# Engineering a minibinder against a hemerythrin domain-containing protein

The target is a hemerythrin domain-containing protein from a Verrucomicrobiota bacterium.

Target sequence: MKVTDVLASQHTFLRSVFEVIERAMHETERHSDVAAYARLLEGLLRDHAEAEENLLFRPLDIMLTEKGGFSQFYSGHQELDHLLKKPQMEMSAAQARNLLHIAFRFMRSHFESEELMVIPLAEEMFQLESLETLGQAWMRRHTHPAALQSVAAIVADSRVAVAGR

Starting binder: MFEEEFKKFLKEFGLLDENGNFNEEAFEYWLNQFYELVEQMKKIPIDPSPDAKKSFKEVLKKILKIFLKILLHVLQK

Predicted starting complex, target first:
């Protein structure tokens, strides 16, 4: 499974979670319930963002030798973390729901930008075998430090292949 | 005979490759993702309204239907 396919599948999964939580948060008048939904999303999105940064943004940034080429996507992850922390602070349930709606709109827009800009670039810059090895690293990233070493080797080999064109 | 919607779902989650072969590594990944989601949802300290309970139940039903479809496909192997 290519890393780009893992990313797209993760976005489909997370969009389904967004729809369910967005509906559920309107069925309660307790801030603690809305805050618990925001905390659940924070954990899910942090895990997803770390994988994107380590297995897509960083390898592409190194590959292209253009530091800061993905700054908007890193900044998007920082903004998302901020948007998900706010509704967990003391406020009314209505205020927390409004903040969480803003977070959902941002997350959907951010996912769309990654799908339109990052996926095609990764497909262009990496060989199929490299995309598949990065995908395996994503699927295993909580279990092996050795998977992170494999990412460094893939980037080095891919830069050599691109340079030899 | 699998429905076209089920095959589309399998390909979308990387469970079938371009040759129609089942991807066991992708299956284990999504099984673990589902397990983690369910465990995290159990930790939410919510005494939910009846409508909120219904919404959680619908999420779990959707996820359970997905796993049952995948499991039946693997067991036909």
């Amino acid at each position: 499974m290519k890393v780009t396919d893992v990313l797209a599948s993760q976005h489909t999964f997370l969009r389904s979670v967004f729809e369910v939580i967005e509906r559920a948060m309107h069925e309660t008048e307790r801030h603690s319930d809305v805050a618990a939904y925001a905390r659940l999303l924070e954990g899910l999105l942090r895990d997803h963002a770390e994988a994107e940064e380590n297995l897509l943004f960083r390898p592409l940034d190194i590959m292209l030798t253009e530091k800061g080429g993905f700054s908007q996507f890193y900044s998007g992850h920082q903004e998302l973390d901020h948007l998900l922390k706010k509704p967990q602070m003391e406020m009314s349930a209505a205020q927390a729901r409004n903040l969480l709606h803003i977070a959902f709109r941002f997350m959907r827009s951010h996912f769309e930008s990654e799908e339109l800009m990052v996926i095609p670039l990764a497909e262009e810059m990496f060989q199929l075998e490299s995309l598949e090895t990065l995908g395996q690293a994503w699927m295993r990233r909580h279990t092996h430090p050795a998977a992170l070493q494999s990412v460094a080797a893939i980037v080095a080999d891919s830069r050599v292949a691109v340079a030899g064109r | 005979m699998f429905e076209e919607e089920f095959k589309k779902f399998l390909k979308e989650f990387g469970l079938l490759d371009e040759n129609g072969n089942f991807n066991e590594e992708a299956f284990e990944y999504w099984l673990n993702q589902f397990y983690e989601l369910v465990e995290q949802m159990k930790k939410i300290p919510i005494d939910p309204s009846p409508d909120a309970k219904k919404s959680f139940k619908e999420v779990l039903k959707k996820i359970l239907k997905i796993f049952l479809k995948i499991l039946l496909h693997v067991l036909q192997k």

Every structure and effect described here is a computational prediction, with no laboratory measurement behind it.

## The interface edges and the start of binder helix 2

N23Y+S55E is predicted to weaken binding, so the starting design remains the incumbent. Binder N23, in a loop, only grazes target M1, while S55 on helix 3 brushes target A24 and E27. The mutant cannot be placed reliably on the target, and these light contacts do not explain the loss.

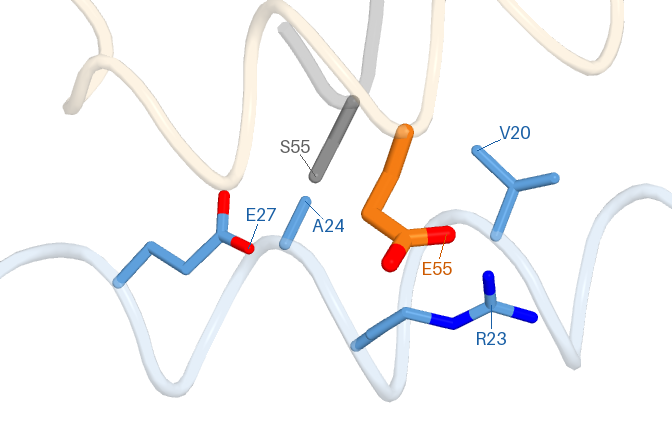
S55E is overlaid on the incumbent's pose, with the old side chain gray, the new one orange, and target V20, R23, A24 and E27 blue. Each close-up shows one of several predicted models, with close polar atoms joined by dashes; the text counts only contacts that most of the models share.

E25I+Y29K is predicted to weaken binding greatly and is discarded. On helix 2, E25 forms a salt bridge with target R140, while Y29 hydrogen-bonds to target Q10 and W138 and lies against W138 and M139. The mutant's placement is uncertain, but isoleucine cannot form the salt bridge, and lysine probably replaces the ring's packing poorly.

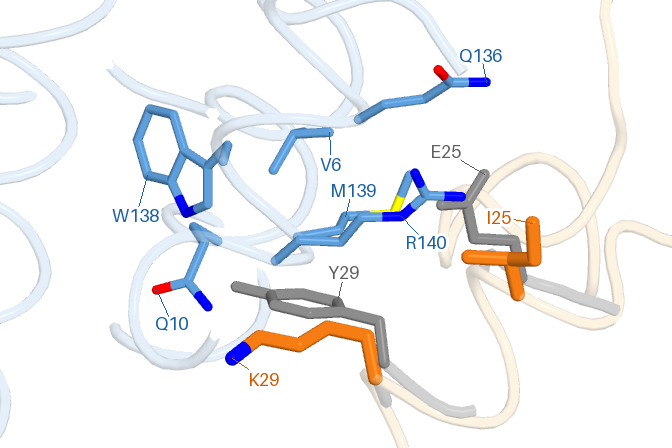
E25I+Y29K is overlaid on the incumbent's pose near target Q10, W138, M139 and R140.

With Y29P+D47Q, predicted binding weakens and the incumbent stays. Binder loop residue D47 has no stable partner, so suspicion falls on proline, which removes the aromatic ring and may distort helix 2. No reliable pose is available to support this inference.

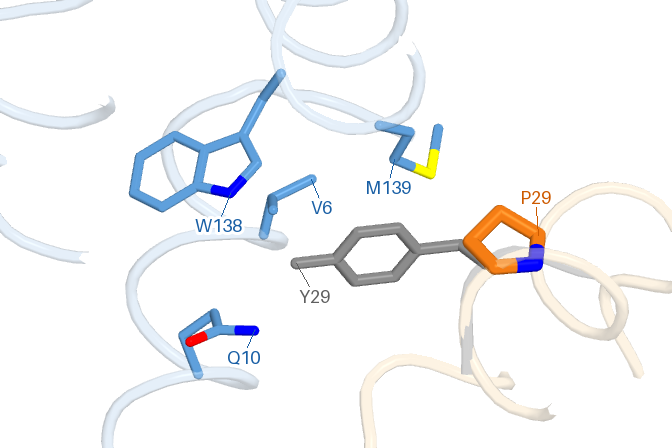
Y29P is overlaid on the incumbent's pose beside target V6, Q10, W138 and M139.

## Around target T12 and F13

F13Y+G14K is predicted to strengthen binding and becomes the incumbent. On helix 1, tyrosine preserves the packing against target T12 and F13. In the adjoining loop, glycine hardly reaches the target, whereas K14 meets target M1 and forms a salt bridge with D5. That charge pair may help, although the pose also shifts, bringing binder F34 onto target F13.

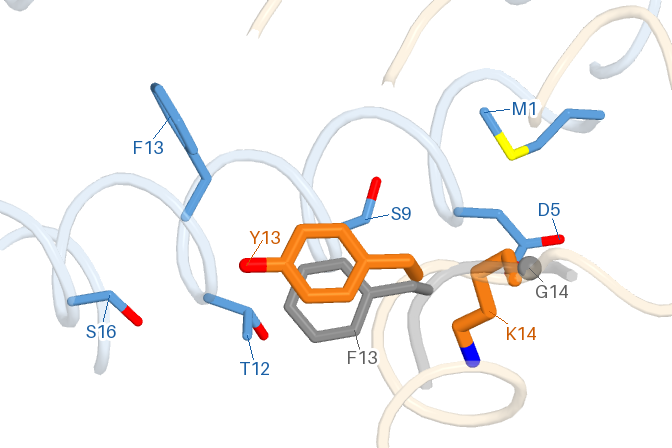
F13Y+G14K is shown with target M1, D5, T12 and F13.

F34L+Y35E+I63L strengthens predicted binding and is carried forward. Position 34 on helix 2 gives up its contact with target F13, while L63 on helix 3 gains one. E35 rests against target A147, as the tyrosine does. The binder shifts, and its Q33 regains a hydrogen bond to target Q10 lost in the previous step. A better overall fit is plausible, but no single mutation can be credited.

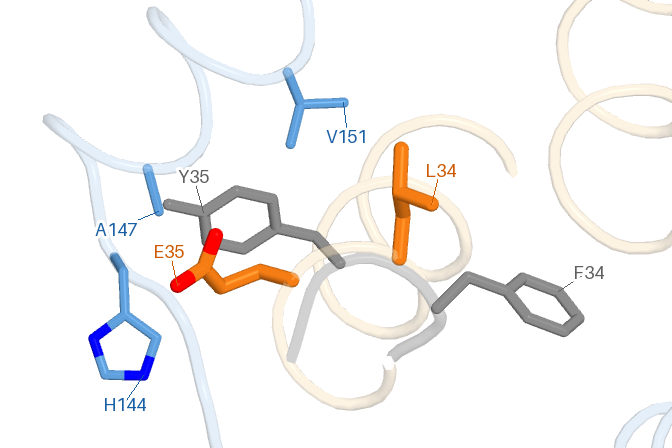
F34L+Y35E is shown near target H144, A147 and V151, with the old binder overlaid on the new pose.

## Binder helices 2 and 3 and their connecting loop

E36D+S49P is predicted to weaken binding sharply and is dropped. Either acid at position 36 only skims target H142. In the loop, S49 hydrogen-bonds to target D33 and touches R30, whereas proline lies against target E27 and T28 in a shifted pose. Proline cannot donate a hydrogen bond, which may cost the loop an anchor.

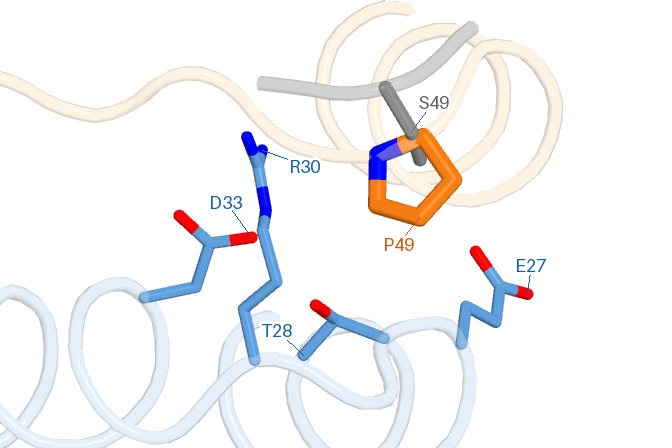
S49P is shown near target E27, T28, R30 and D33, with the old binder overlaid on the new pose.

For L31Y+K62F, predicted binding is much weaker, and the incumbent holds. Binder L31 contacts target V151, and K62 lies along target S16 and V20. Neither aromatic replacement finds a lasting partner, suggesting that bulky rings fit these sites less well than aliphatic chains.

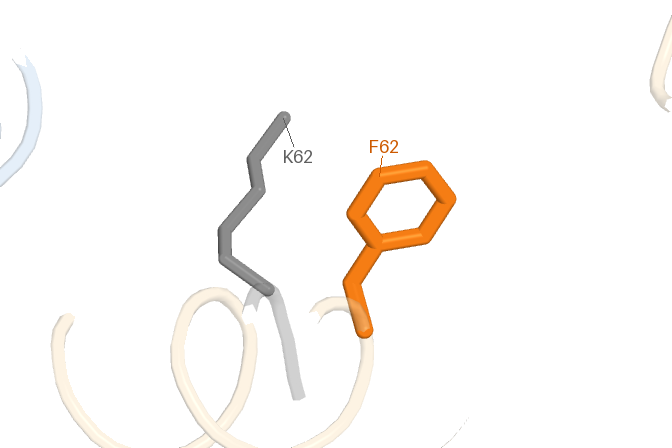
K62F is shown with the old binder overlaid on the new pose and no target residue close enough to draw.

## Binder helix 1 and the patch around target Y37

Y13F+Q40G+S55L is predicted to weaken binding greatly and is not kept. Binder residue 13 retains target F13 but loses T12. Glycine removes the packing of Q40 against target G43 and L44 and may destabilize helix 2. L55 trades a hydrogen bond to target Y37 for contact with R23 and A24. The pose shifts, and any of these mutations could be responsible.

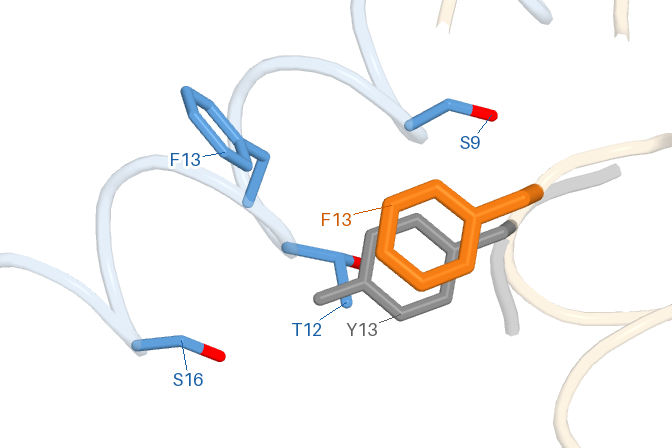
Y13F is shown with target S9, T12, F13 and S16.

P50W+L75D is rejected, as it is predicted to weaken binding substantially. Neither original helix 3 residue engages the target steadily. W50 now meets target D33 and Y37, and D75 forms a salt bridge with target R159. Elsewhere, however, binder Y29 loses target V6, and Q33 loses its hydrogen bond to target Q10. The added contacts may come at the expense of more useful ones.

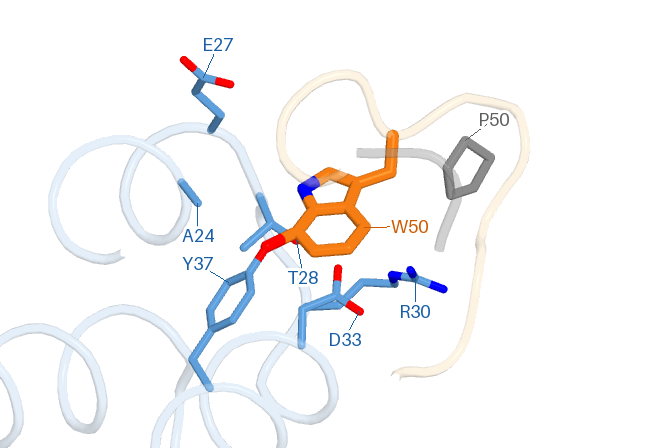
P50W is shown with target E27, R30, D33 and Y37.

Y13I+E58V weakens predicted binding by a wide margin and is discarded. Isoleucine touches target T12 but no longer F13, and valine on helix 3 loses the glutamate's contact with target V20. The pose also moves. Both aromatic residues tried at position 13 can reach target F13, so isoleucine may be too short, though its effect is not isolated.

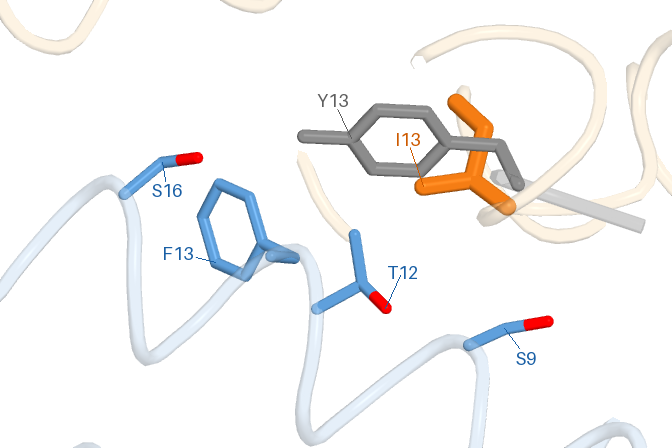
Y13I is shown with target S9, T12, F13 and S16.

M41I+F56K is predicted to weaken binding severely, leaving the incumbent in place. Either residue at position 41 on helix 2 contacts target L40. F56 on helix 3 nestles among target A36, Y37 and L40, whereas lysine only grazes Y37 in a shifted pose. This largely nonpolar patch probably offers little compensation for burying a charge.

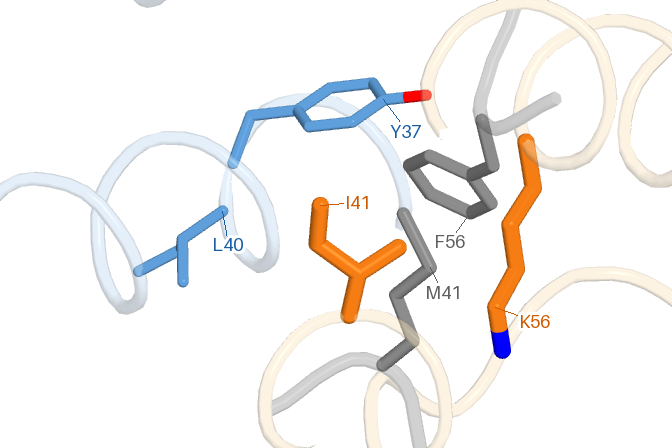
M41I+F56K is shown near target Y37 and L40, with the old binder overlaid on the new pose.

## The surfaces around target W138 and Y37

Y29F+F67I is predicted to strengthen binding and replaces the incumbent. Without the hydroxyl, residue 29 loses its hydrogen bond to target Q10, yet it keeps target V6, W138 and M139 and adds packing against S9 and Q10. Binder W30 gains a hydrogen bond to target S9, while K14 loses its salt bridge. Position 67 on helix 3 has no steady contact in either form, so a better-seated ring is the likelier explanation, although an indirect contribution from I67 is possible.

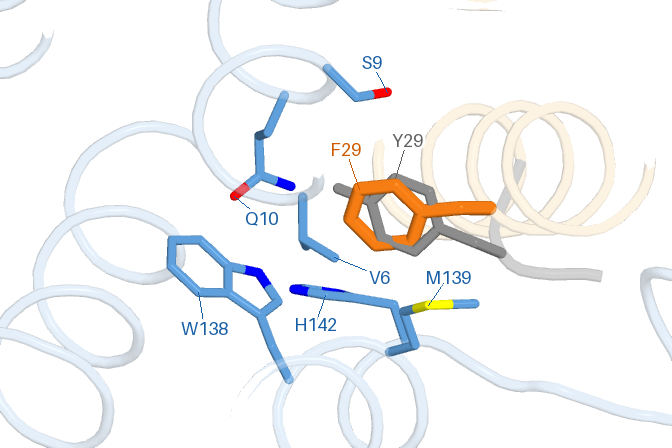
Y29F is shown with target V6, S9, Q10, W138 and M139.

With S55L+L64Y, binding is predicted to weaken, and neither mutation is kept. Leucine contacts target V20, A24 and Y37 but cannot reproduce serine's hydrogen bond to Y37. Position 64 on helix 3 remains without a stable partner. Both mutants containing S55L fare worse, suggesting that the hydrogen bond matters more than extra nonpolar contact.

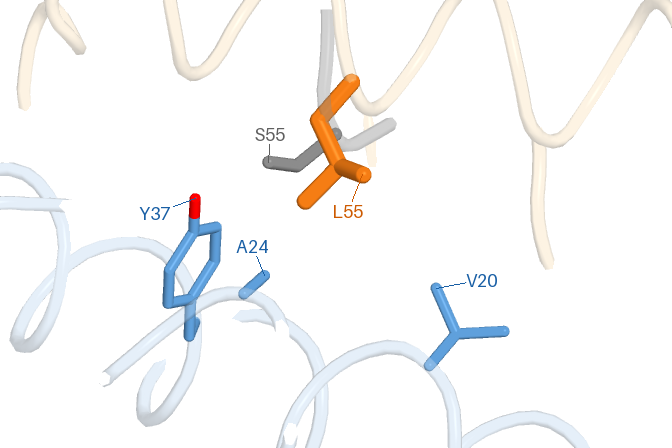
S55L is shown with target V20, A24 and Y37.

P48A+F56K greatly weakens predicted binding and is dropped. Loop position 48 has little contact either way. F56 covers target I21, A36, Y37 and L40, and lysine holds none of them. A large loss with two different companion mutations points to F56K as the likely cause.

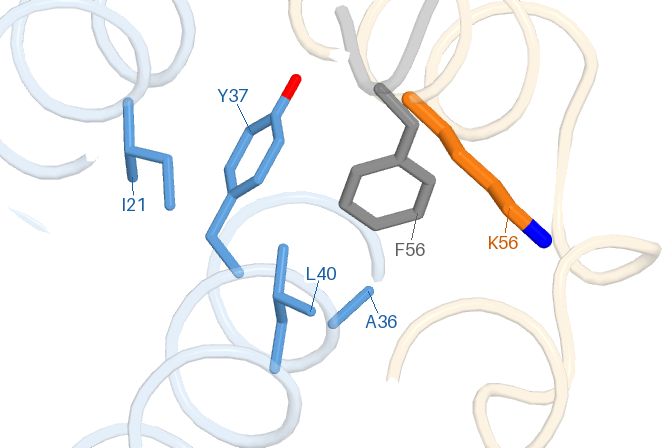
F56K is shown with target I21, A36, Y37 and L40.

F29L+E58M+V59M is predicted to weaken binding, so the incumbent stands. Of the ring's partners, L29 retains only target V6. M58 loses a faint contact with target V20, while M59 preserves valine's contacts with target V17, V20 and I21 and adds L40. Reduced packing at position 29 is the most plausible cause.

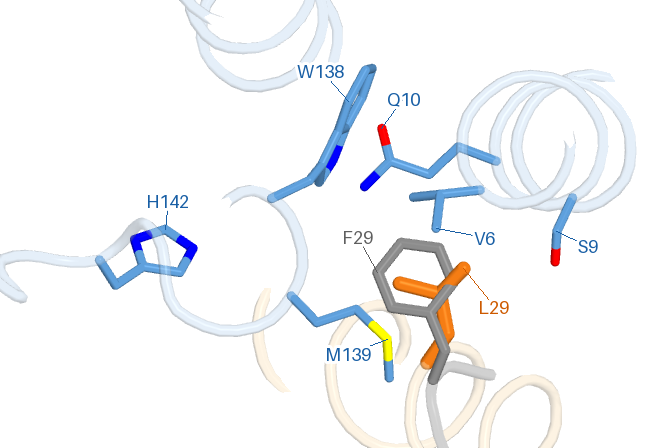
F29L is shown with target V6, S9, Q10, W138 and M139.

N32S+A52V leaves predicted binding essentially unchanged and is not adopted. On helix 2, the shorter serine loses contact with target H142 and L148. On helix 3, valine keeps target D33 and Y37 and adds A36. The effects may cancel, or both may be small.

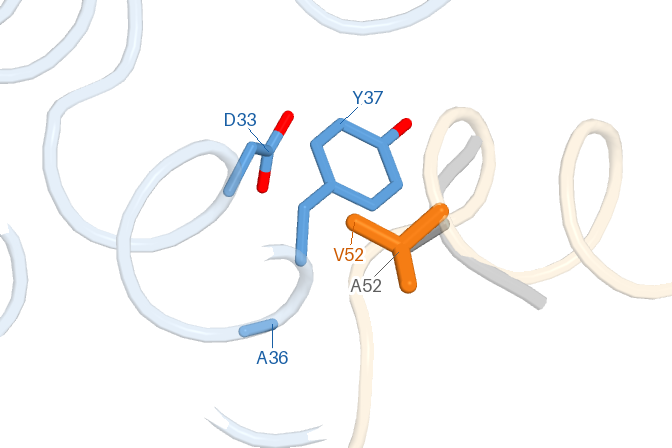
A52V is shown with target D33, A36 and Y37.

## The whole interface

The best design carries F13Y+G14K+Y29F+F34L+Y35E+I63L+F67I and is predicted to bind much more strongly than the starting design.

Final binder: MFEEEFKKFLKEYKLLDENGNFNEEAFEFWLNQLEELVEQMKKIPIDPSPDAKKSFKEVLKKLLKIILKILLHVLQK

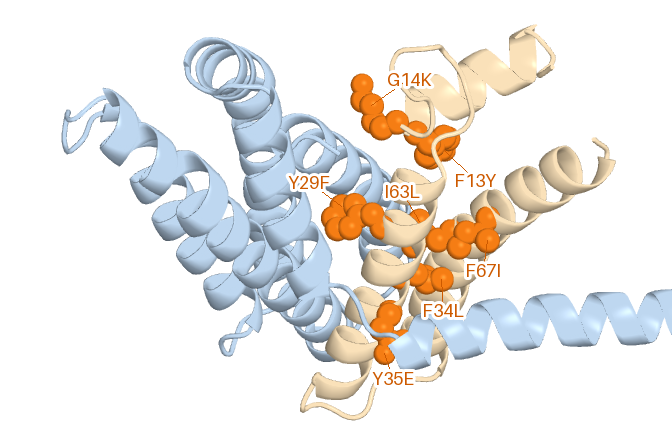
The final complex is shown with the target pale blue, the binder pale orange and the side chains that differ from the start as orange spheres.

The predictions favor two aromatic anchors on the binder: F29 against target V6, W138 and M139, and F56 against target I21, A36, Y37 and L40. Between them, hydrophobic binder residues W30, L37, V59 and L63 cover the surface formed by target F13, V17, V20 and L44. Tyrosine appears to suit binder position 13, beside target T12.

The favored polar residues are hydrogen-bond partners: binder Q33 for target Q10, S49 for target D33, and S55 for target Y37. Binder positions 32 and 52 appear to tolerate modest changes.

Because the mutations come in groups, each individual preference is an inference. With that caution, the predictions argue against lysine at 56, nonaromatic residues at 13 or 29, replacing serine 49 or 55 with a nonpolar residue, and adding peripheral contacts that disturb the central ones.